# Designing a minibinder for a Methanocalculus STAS domain protein

The target is a STAS domain-containing protein from Methanocalculus.

Target sequence: MLEIETGMEEDIGIIRPSGRLDAASFTLLDAAFERLIGEGLRIIILDAGELLYTSSSGLRVLLSAQKRLKQTGGELRIAALRPEIDAVFTMTGLTSVFTIRESVSEALSG

Starting binder: SEEEAIRAFIQKFEAYIIIVLADEDLRRRLTKTMVRNIQRFVRKYFGIDVSARDIRRWLKEMRREYKRYEGEDEEEEEEEEEEEEEEEEDD

Backbone model:
Amino acid sequence: MLEIETGMEEDIGIIRPSGRLDAASFTLLDAAFERLIGEGLRIIILDAGELLYTSSSGLRVLLSAQKRLKQTGGELRIAALRPEIDAVFTMTGLTSVFTIRESVSEALSG
Amino acid sequence: SEEEAIRAFIQKFEAYIIIVLADEDLRRRLTKTMVRNIQRFVRKYFGIDVSARDIRRWLKEMRREYKRYEGEDEEEEEEEEEEEEEEEEDD
Repeated sequence: MLEIETGMEEDIGIIRPSGRLDAASFTLLDAAFERLIGEGLRIIILDAGELLYTSSSGLRVLLSAQKRLKQTGGELRIAALRPEIDAVFTMTGLTSVFTIRESVSEALSG
Repeated sequence: SEEEAIRAFIQKFEAYIIIVLADEDLRRRLTKTMVRNIQRFVRKYFGIDVSARDIRRWLKEMRREYKRYEGEDEEEEEEEEEEEEEEEEDD
């Protein structure tokens, strides 16, 4: 089950998924990105501190969101990845594709 | 065997590996890093040193099976023979 909270700090969008990002739930996250990008936000932080699991569907949402944000001159920042998810990013080399920060506070600073 | 250890490990992460292999840009950019990291993980968790060549062979097989499963009628033989010469080092 996935729950999503959204918020904003100044002009930076923040999306906080809680739970499991999988084939049954990935559209919830995709819709959150679509909405914030549609509202004109160019910098969005994914606060992954309560993201317990991600499937390949979840990774595709993140790749798509990053591509879309880059096209507007913005960026996606991923913060607070749990160790088990960070290991997937590391093994696949995706750590070189995404901007990853240890905390939301760090991601807010750029 | 060495190959069995690699396959067991890769099957555990197959869905994520396929995301990289199925995207031409990501595959070109990340395969070398991914091969190295898989090699390190297998050594760490299984105590086995596996060659980069063997890992690349298995990733190629995984990509072929994924493509056959998805696009059975149109794009089956995209350069399927490109790396056959590397399989001869089974000594």

Every structure and binding outcome here comes from computational prediction, and nothing was measured.

## 1. E86I

Q: Would you keep the E86I variant or drop it?

A: Keep it; predicted binding improves, making this the incumbent, or best design so far. Binder position 86, in helix 4, has no steady target contact as either glutamate or isoleucine. Elsewhere, the binder's Ala15 and Tyr16 pick up target Ser55 and Phe89, respectively. Tyr16 also loses Ser55 and its hydrogen bond to target Thr54, and binder Leu30 leaves target Val97. These shifts don't readily explain the gain.

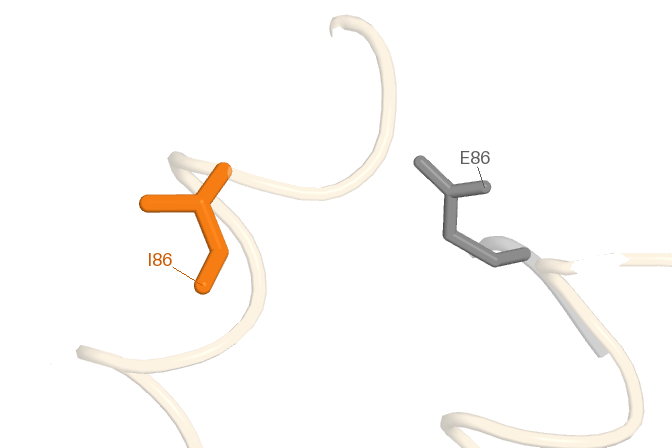
E86I, with the old binder laid onto the new pose, the old side chain gray and the new one orange, and no target residues (otherwise blue) near enough to draw. Each close-up shows one of several predicted models, with close polar atoms joined by dashes; the discussion ignores those that don't recur across predictions.

## 2. I17L

Q: Were the binder to carry I17L, how would it fare against the incumbent?

A: Likely far better, and the swap carries forward. In binder helix 1, Ile17 only grazes target Thr92, whereas leucine packs against both Met91 and Thr92. Branching farther from the backbone may let it fit this patch better. The binder's Tyr16 regains Ser55 and its hydrogen bond to Thr54, and its Phe9 meets Met91. The new contacts from E86I disappear, as does binder Asn37's packing against Met91.

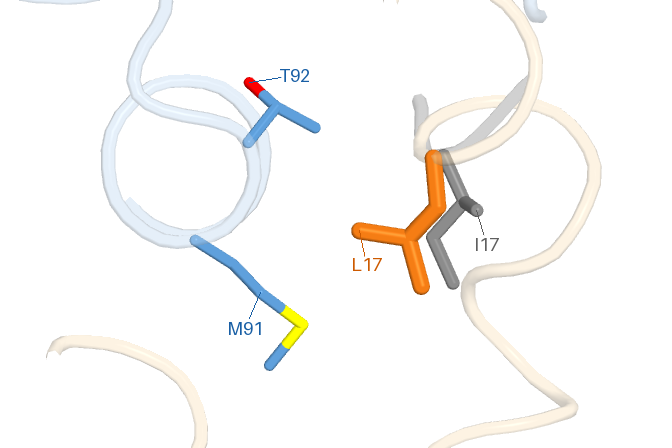
I17L beside target Met91 and Thr92.

## 3. L30I

Q: Does the L30I variant lose affinity for the target?

A: Yes, predicted affinity falls sharply. Both side chains reach from binder helix 2 to target Gly93 and Val97. Binder Leu26 gains target Leu63, but the binder's Phe9, Tyr16 and Ile19 lose target Met91, Thr54 and Leu59, respectively. Isoleucine's branch near the backbone may nudge helix 1 out of place.

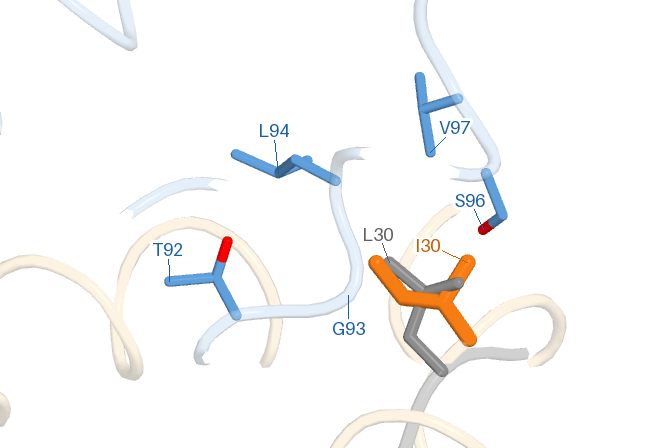
L30I near target Gly93 and Val97.

## 4. F13V

Q: Is F13V a swap to keep or to drop?

A: Drop it; predicted binding suffers badly. Phe13, in binder helix 1, covers target Val88 and Met91, and with valine the complex cannot be modelled reliably. Valine is probably too short to replace the ring on this hydrophobic patch.

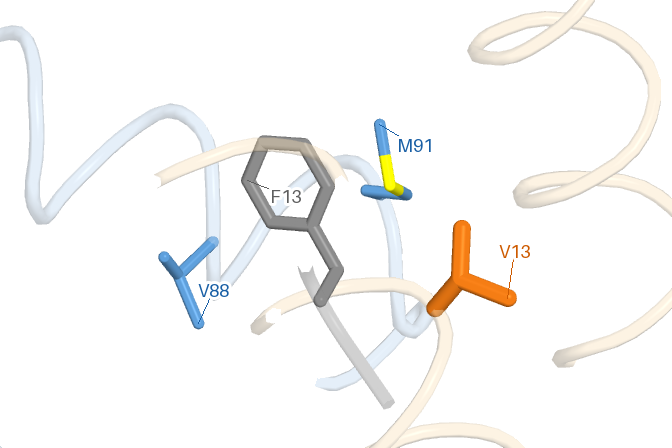
F13V laid onto the incumbent's pose, with target Val88 and Met91.

## 5. A15Y

Q: How would a binder carrying A15Y compare with the incumbent?

A: Likely on par, so the incumbent stays. Alanine and tyrosine both just brush target Ser56 from binder helix 1. The position seems to lie at the rim, where a large ring fits but adds little.

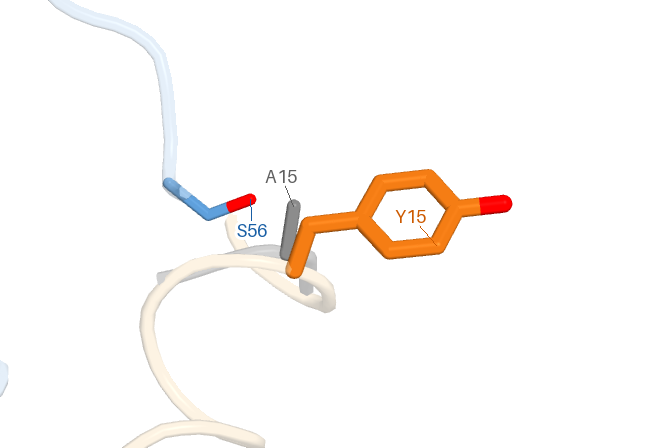
A15Y beside target Ser56.

## 6. L17H and L26Y

Q: Does combining L17H and L26Y cost affinity?

A: Yes, the predicted loss is large, and no dependable binding pose emerges. The binder's Leu17 had packed against target Met91 and Thr92, while its Leu26, in helix 2, had skimmed target Leu63 and Val97. Histidine may be too polar or tyrosine too bulky, but their effects can't be separated here.

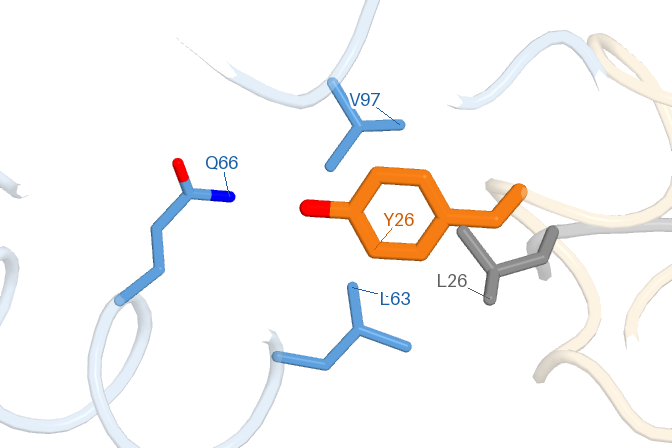
L26Y laid onto the incumbent's pose, with target Leu63, Gln66 and Val97.

## 7. F13H and M34L

Q: Would you keep or drop the variant with F13H and M34L?

A: Drop it; modelled binding is far weaker and the pose uncertain. Binder Phe13 gives up its nonpolar ring over target Val88 and Met91, while binder Met34, which meets target Thr92 from helix 2, becomes shorter and branched. Either swap could be responsible.

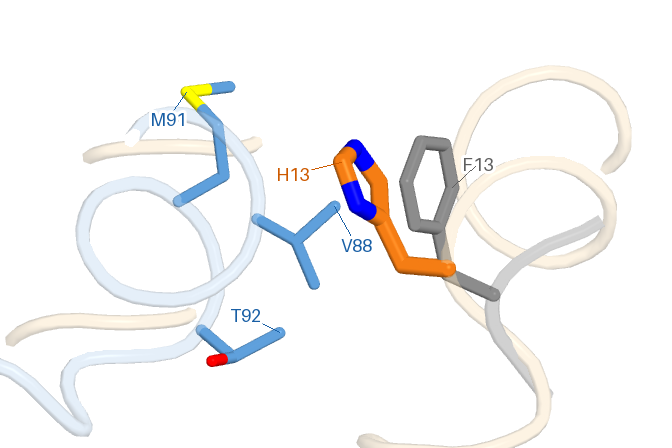
F13H with target Val88, Met91 and Thr92.

## 8. I19D

Q: Were the binder to carry I19D, how would it fare?

A: Likely far worse than the incumbent. Ile19, in binder helix 1, rests against target Ser56, Leu59 and Arg60. Aspartate might seem a natural partner for that arginine, yet it yields no convincing pose. Losing nonpolar packing and placing a charge beside Leu59 probably outweigh any attraction.

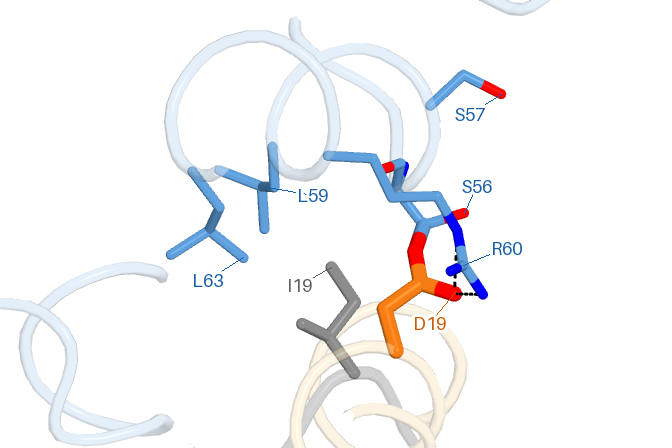
I19D near target Ser56, Leu59 and Arg60.

## 9. N37H

Q: Does the N37H variant lose affinity?

A: Yes, a great deal in the prediction. From binder helix 2, Asn37 packs against target Thr90 and hydrogen-bonds to its backbone. Histidine does both too, so the contacts leave the loss unexplained.

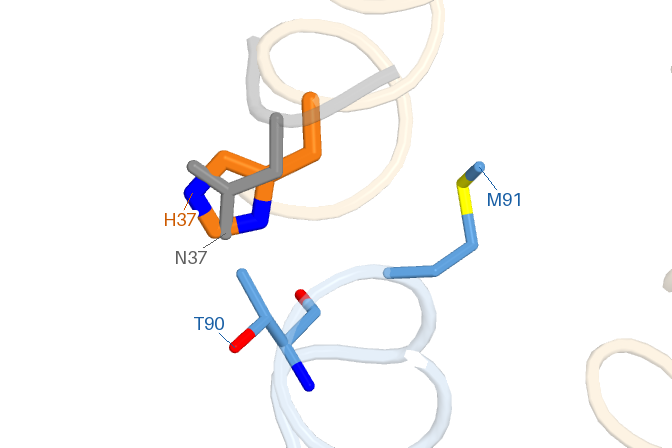
N37H beside target Thr90 and Met91.

## 10. Y16F

Q: Should Y16F be kept or dropped?

A: Drop it; computed binding suffers greatly. In binder helix 1, phenylalanine retains Tyr16's packing against target Thr54, Ser55, Ser56, Leu59 and Val88, but lacks the hydroxyl and loses the hydrogen bond to Thr54's backbone. That bond plausibly anchors the ring against the target's loop. Binder Phe41 also leaves target Ala87, while binder Leu26 gains target Leu63.

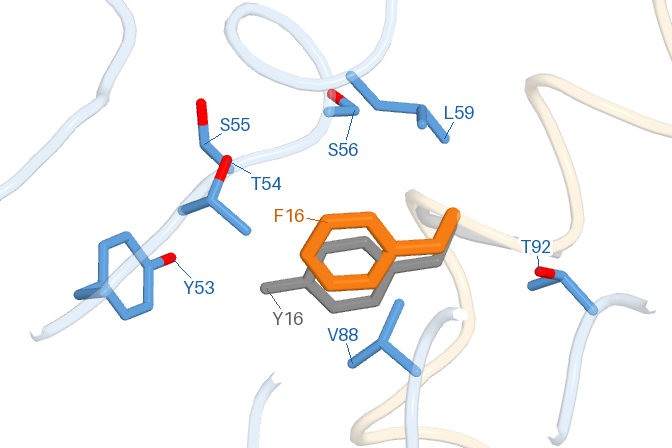
Y16F among target Thr54, Ser55, Ser56, Leu59 and Val88.

## 11. V20N

Q: How would a V20N binder fare relative to the incumbent?

A: Likely far worse, with no trustworthy pose. Val20, in binder helix 1, sits against target Leu94. Asparagine is similar in size but polar, and a leucine side chain offers its amide no hydrogen-bond partner, which may explain the loss.

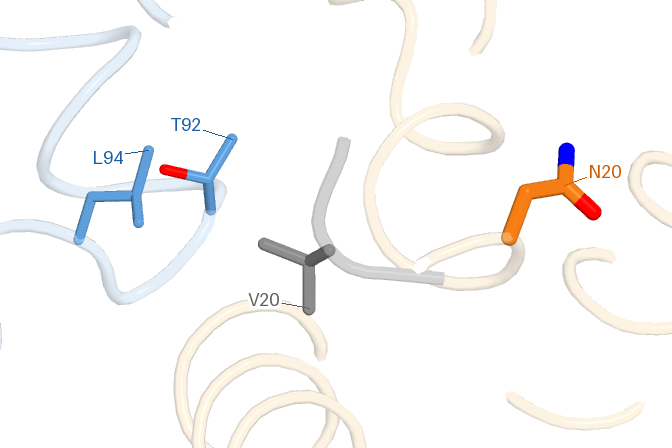
V20N laid onto the incumbent's pose, with target Thr92 and Leu94.

## 12. Y16P

Q: Does Y16P reduce affinity for the target?

A: Yes, predicted affinity drops steeply. Binder Pro16 touches only target Val88 and Thr92, giving up the hydrogen bond and the packing along Thr54, Ser55, Ser56 and Leu59. Binder Phe41 again loses target Ala87. Proline may also distort helix 1, since it cannot donate a backbone hydrogen bond.

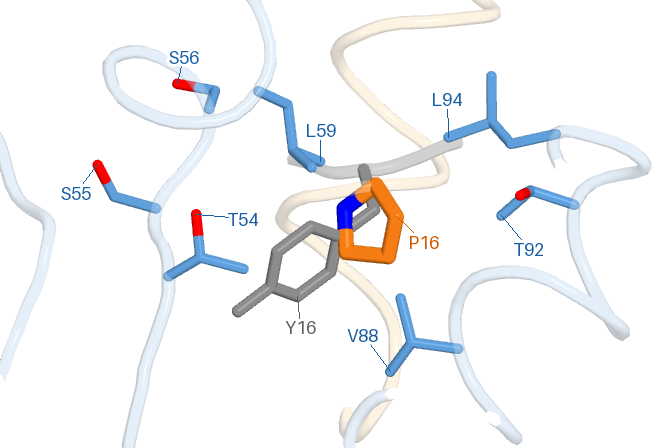
Y16P with target Thr54, Leu59, Val88 and Thr92.

## 13. L17Y

Q: Would you keep the L17Y variant or drop it?

A: Drop it; binding is predicted to be much weaker. Tyrosine preserves binder Leu17's contacts with target Met91 and Thr92. However, the binder's Phe9 and Ile38 lose Met91, and its Phe41 loses target Ala87. The larger ring may crowd its neighbors off the target.

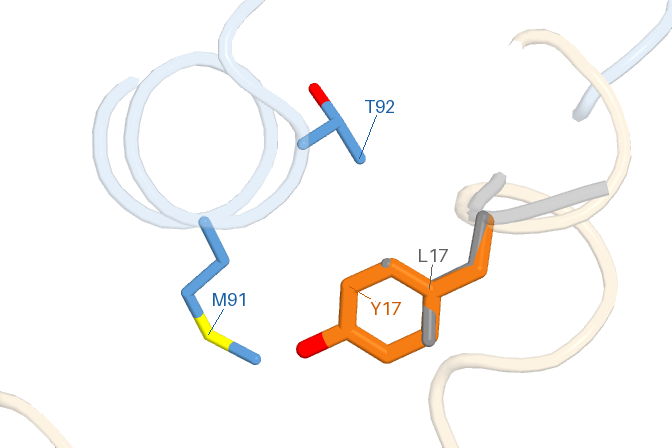
L17Y beside target Met91 and Thr92.

## 14. M34F

Q: Were the binder to carry M34F, how would it compare?

A: Likely far worse than the incumbent. Binder Met34 lies against target Thr92, and phenylalanine leaves the pose unresolved. Both are hydrophobic, so shape is the likelier issue: methionine's flexible, unbranched chain may fit where a rigid ring cannot.

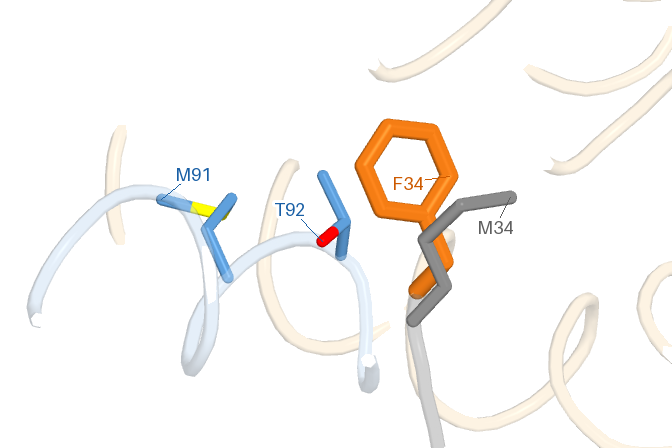
M34F near target Met91 and Thr92.

## 15. Y16D

Q: Does the Y16D variant lose affinity?

A: Yes, predicted affinity is lower. Binder Asp16 keeps target Leu59 and Val88 but loses Thr54, Ser55 and Ser56. Like the other replacements here, it lacks the hydrogen bond to Thr54, suggesting that tyrosine's reach and hydroxyl matter together. The contacts don't explain why aspartate costs less than phenylalanine.

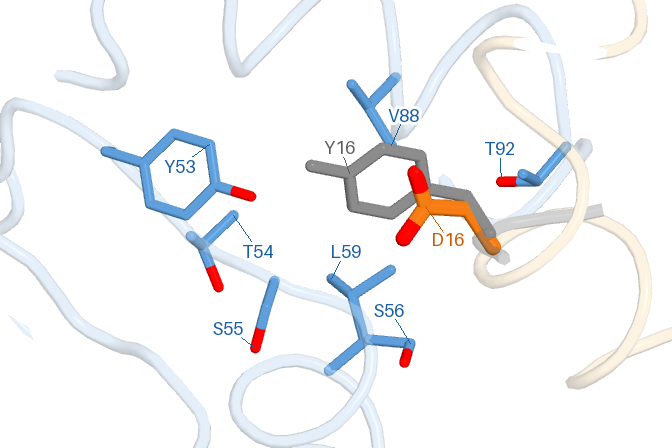
Y16D with target Thr54, Ser55, Ser56, Leu59 and Val88.

## 16. A15D and I19V

Q: Would you keep or drop A15D together with I19V?

A: Keep them; predicted binding improves, giving a new incumbent. In binder helix 1, Asp15 grazes target Ser56 just as alanine did, while Val19 holds target Ser56 and Arg60 but lets go of Leu59. Unlike I19D, this pair keeps position 19 nonpolar and puts the charge at the rim. No contact is gained to explain the improvement, and neither swap can take sole credit.

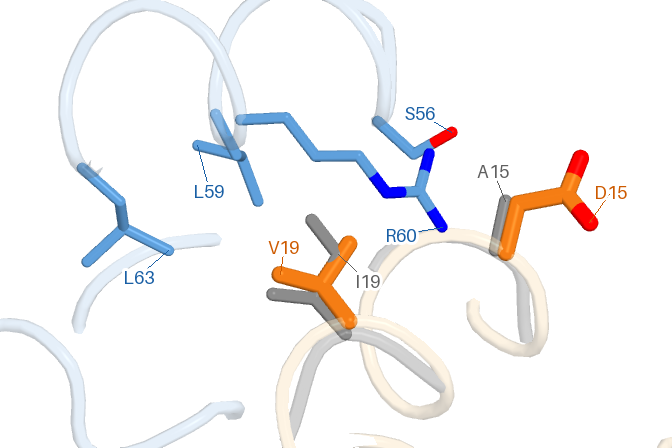
I19V and A15D near target Ser56, Leu59 and Arg60.

## 17. R68A

Q: How would the binder fare with R68A?

A: Likely on par with the incumbent, which stays. Position 68, in binder helix 3, makes no lasting target contact before or after, so its positive charge appears dispensable.

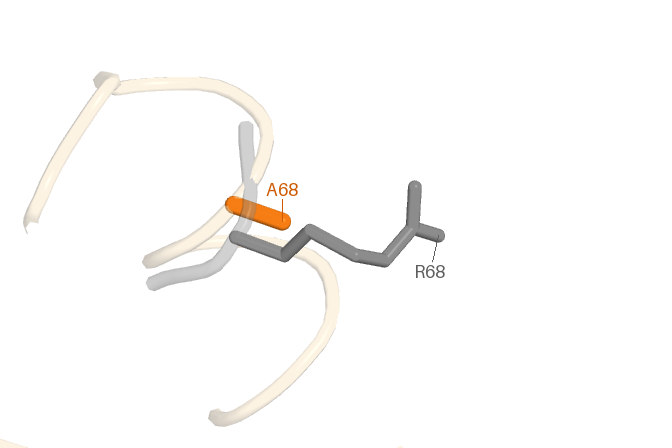
R68A, with no target residue close enough to draw.

## 18. E4A and M34I

Q: Does the variant with E4A and M34I lose affinity?

A: Yes, the prediction shows a loss. Position 4, in binder helix 1, has no steady target contact either way. Binder Ile34 still meets target Thr92, but the binder's Asn37 and Phe41 stop packing against target Thr90 and Ala87, respectively. Isoleucine's branching may shift helix 2, although E4A could also contribute.

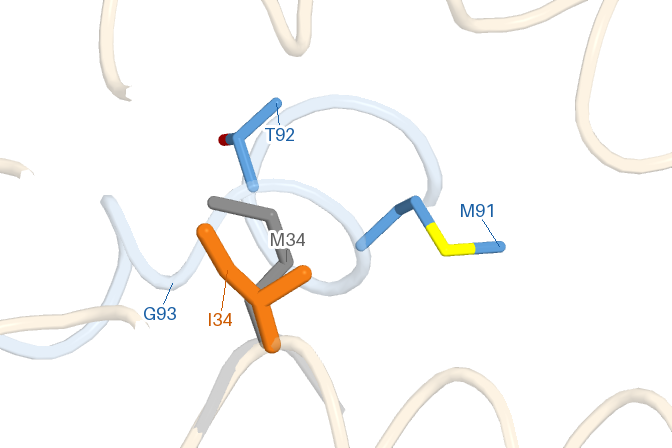
M34I near target Met91, Thr92 and Gly93.

## What this target wants

The best design carries A15D, I17L, I19V and E86I. Its predicted binding is far better than the starting binder's, and its interface is modelled with confidence.

Final binder: SEEEAIRAFIQKFEDYLIVVLADEDLRRRLTKTMVRNIQRFVRKYFGIDVSARDIRRWLKEMRREYKRYEGEDEEEEEEEEEEEEIEEEDD

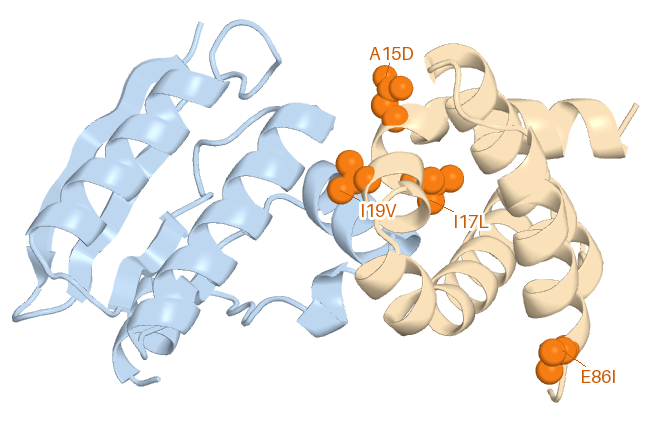
The final complex, with the target pale blue, the binder pale orange and the side chains that differ from the start as orange spheres.

The predictions favor a closely fitted, mostly nonpolar face on binder helices 1 and 2. The binder's Phe9, Phe13, Ile38 and Phe41 gather around target Met91, and its Leu17 and Met34 meet target Thr92. Among the side chains tried, they favor a large nonpolar ring at binder position 13, leucine at 17 and flexible methionine at 34. Leucine suits 30, against target Gly93 and Val97, while compact nonpolar side chains suit 19, against target Ser56 and Arg60, and 20, against target Leu94.

They also favor binder Tyr16 and Asn37, which hydrogen-bond to the target backbone at Thr54 and Thr90, respectively. Binder position 15 tolerates both bulk and charge, and the benefit of Ile86 remains unexplained.

The predictions argue against shrinking binder Phe13, replacing Tyr16 or Asn37, putting polar groups at 19 or 20, and placing rings at 17 or 34. Even a swap as mild as leucine to isoleucine at 30 is predicted to be costly, so shape appears to matter as well as hydrophobicity.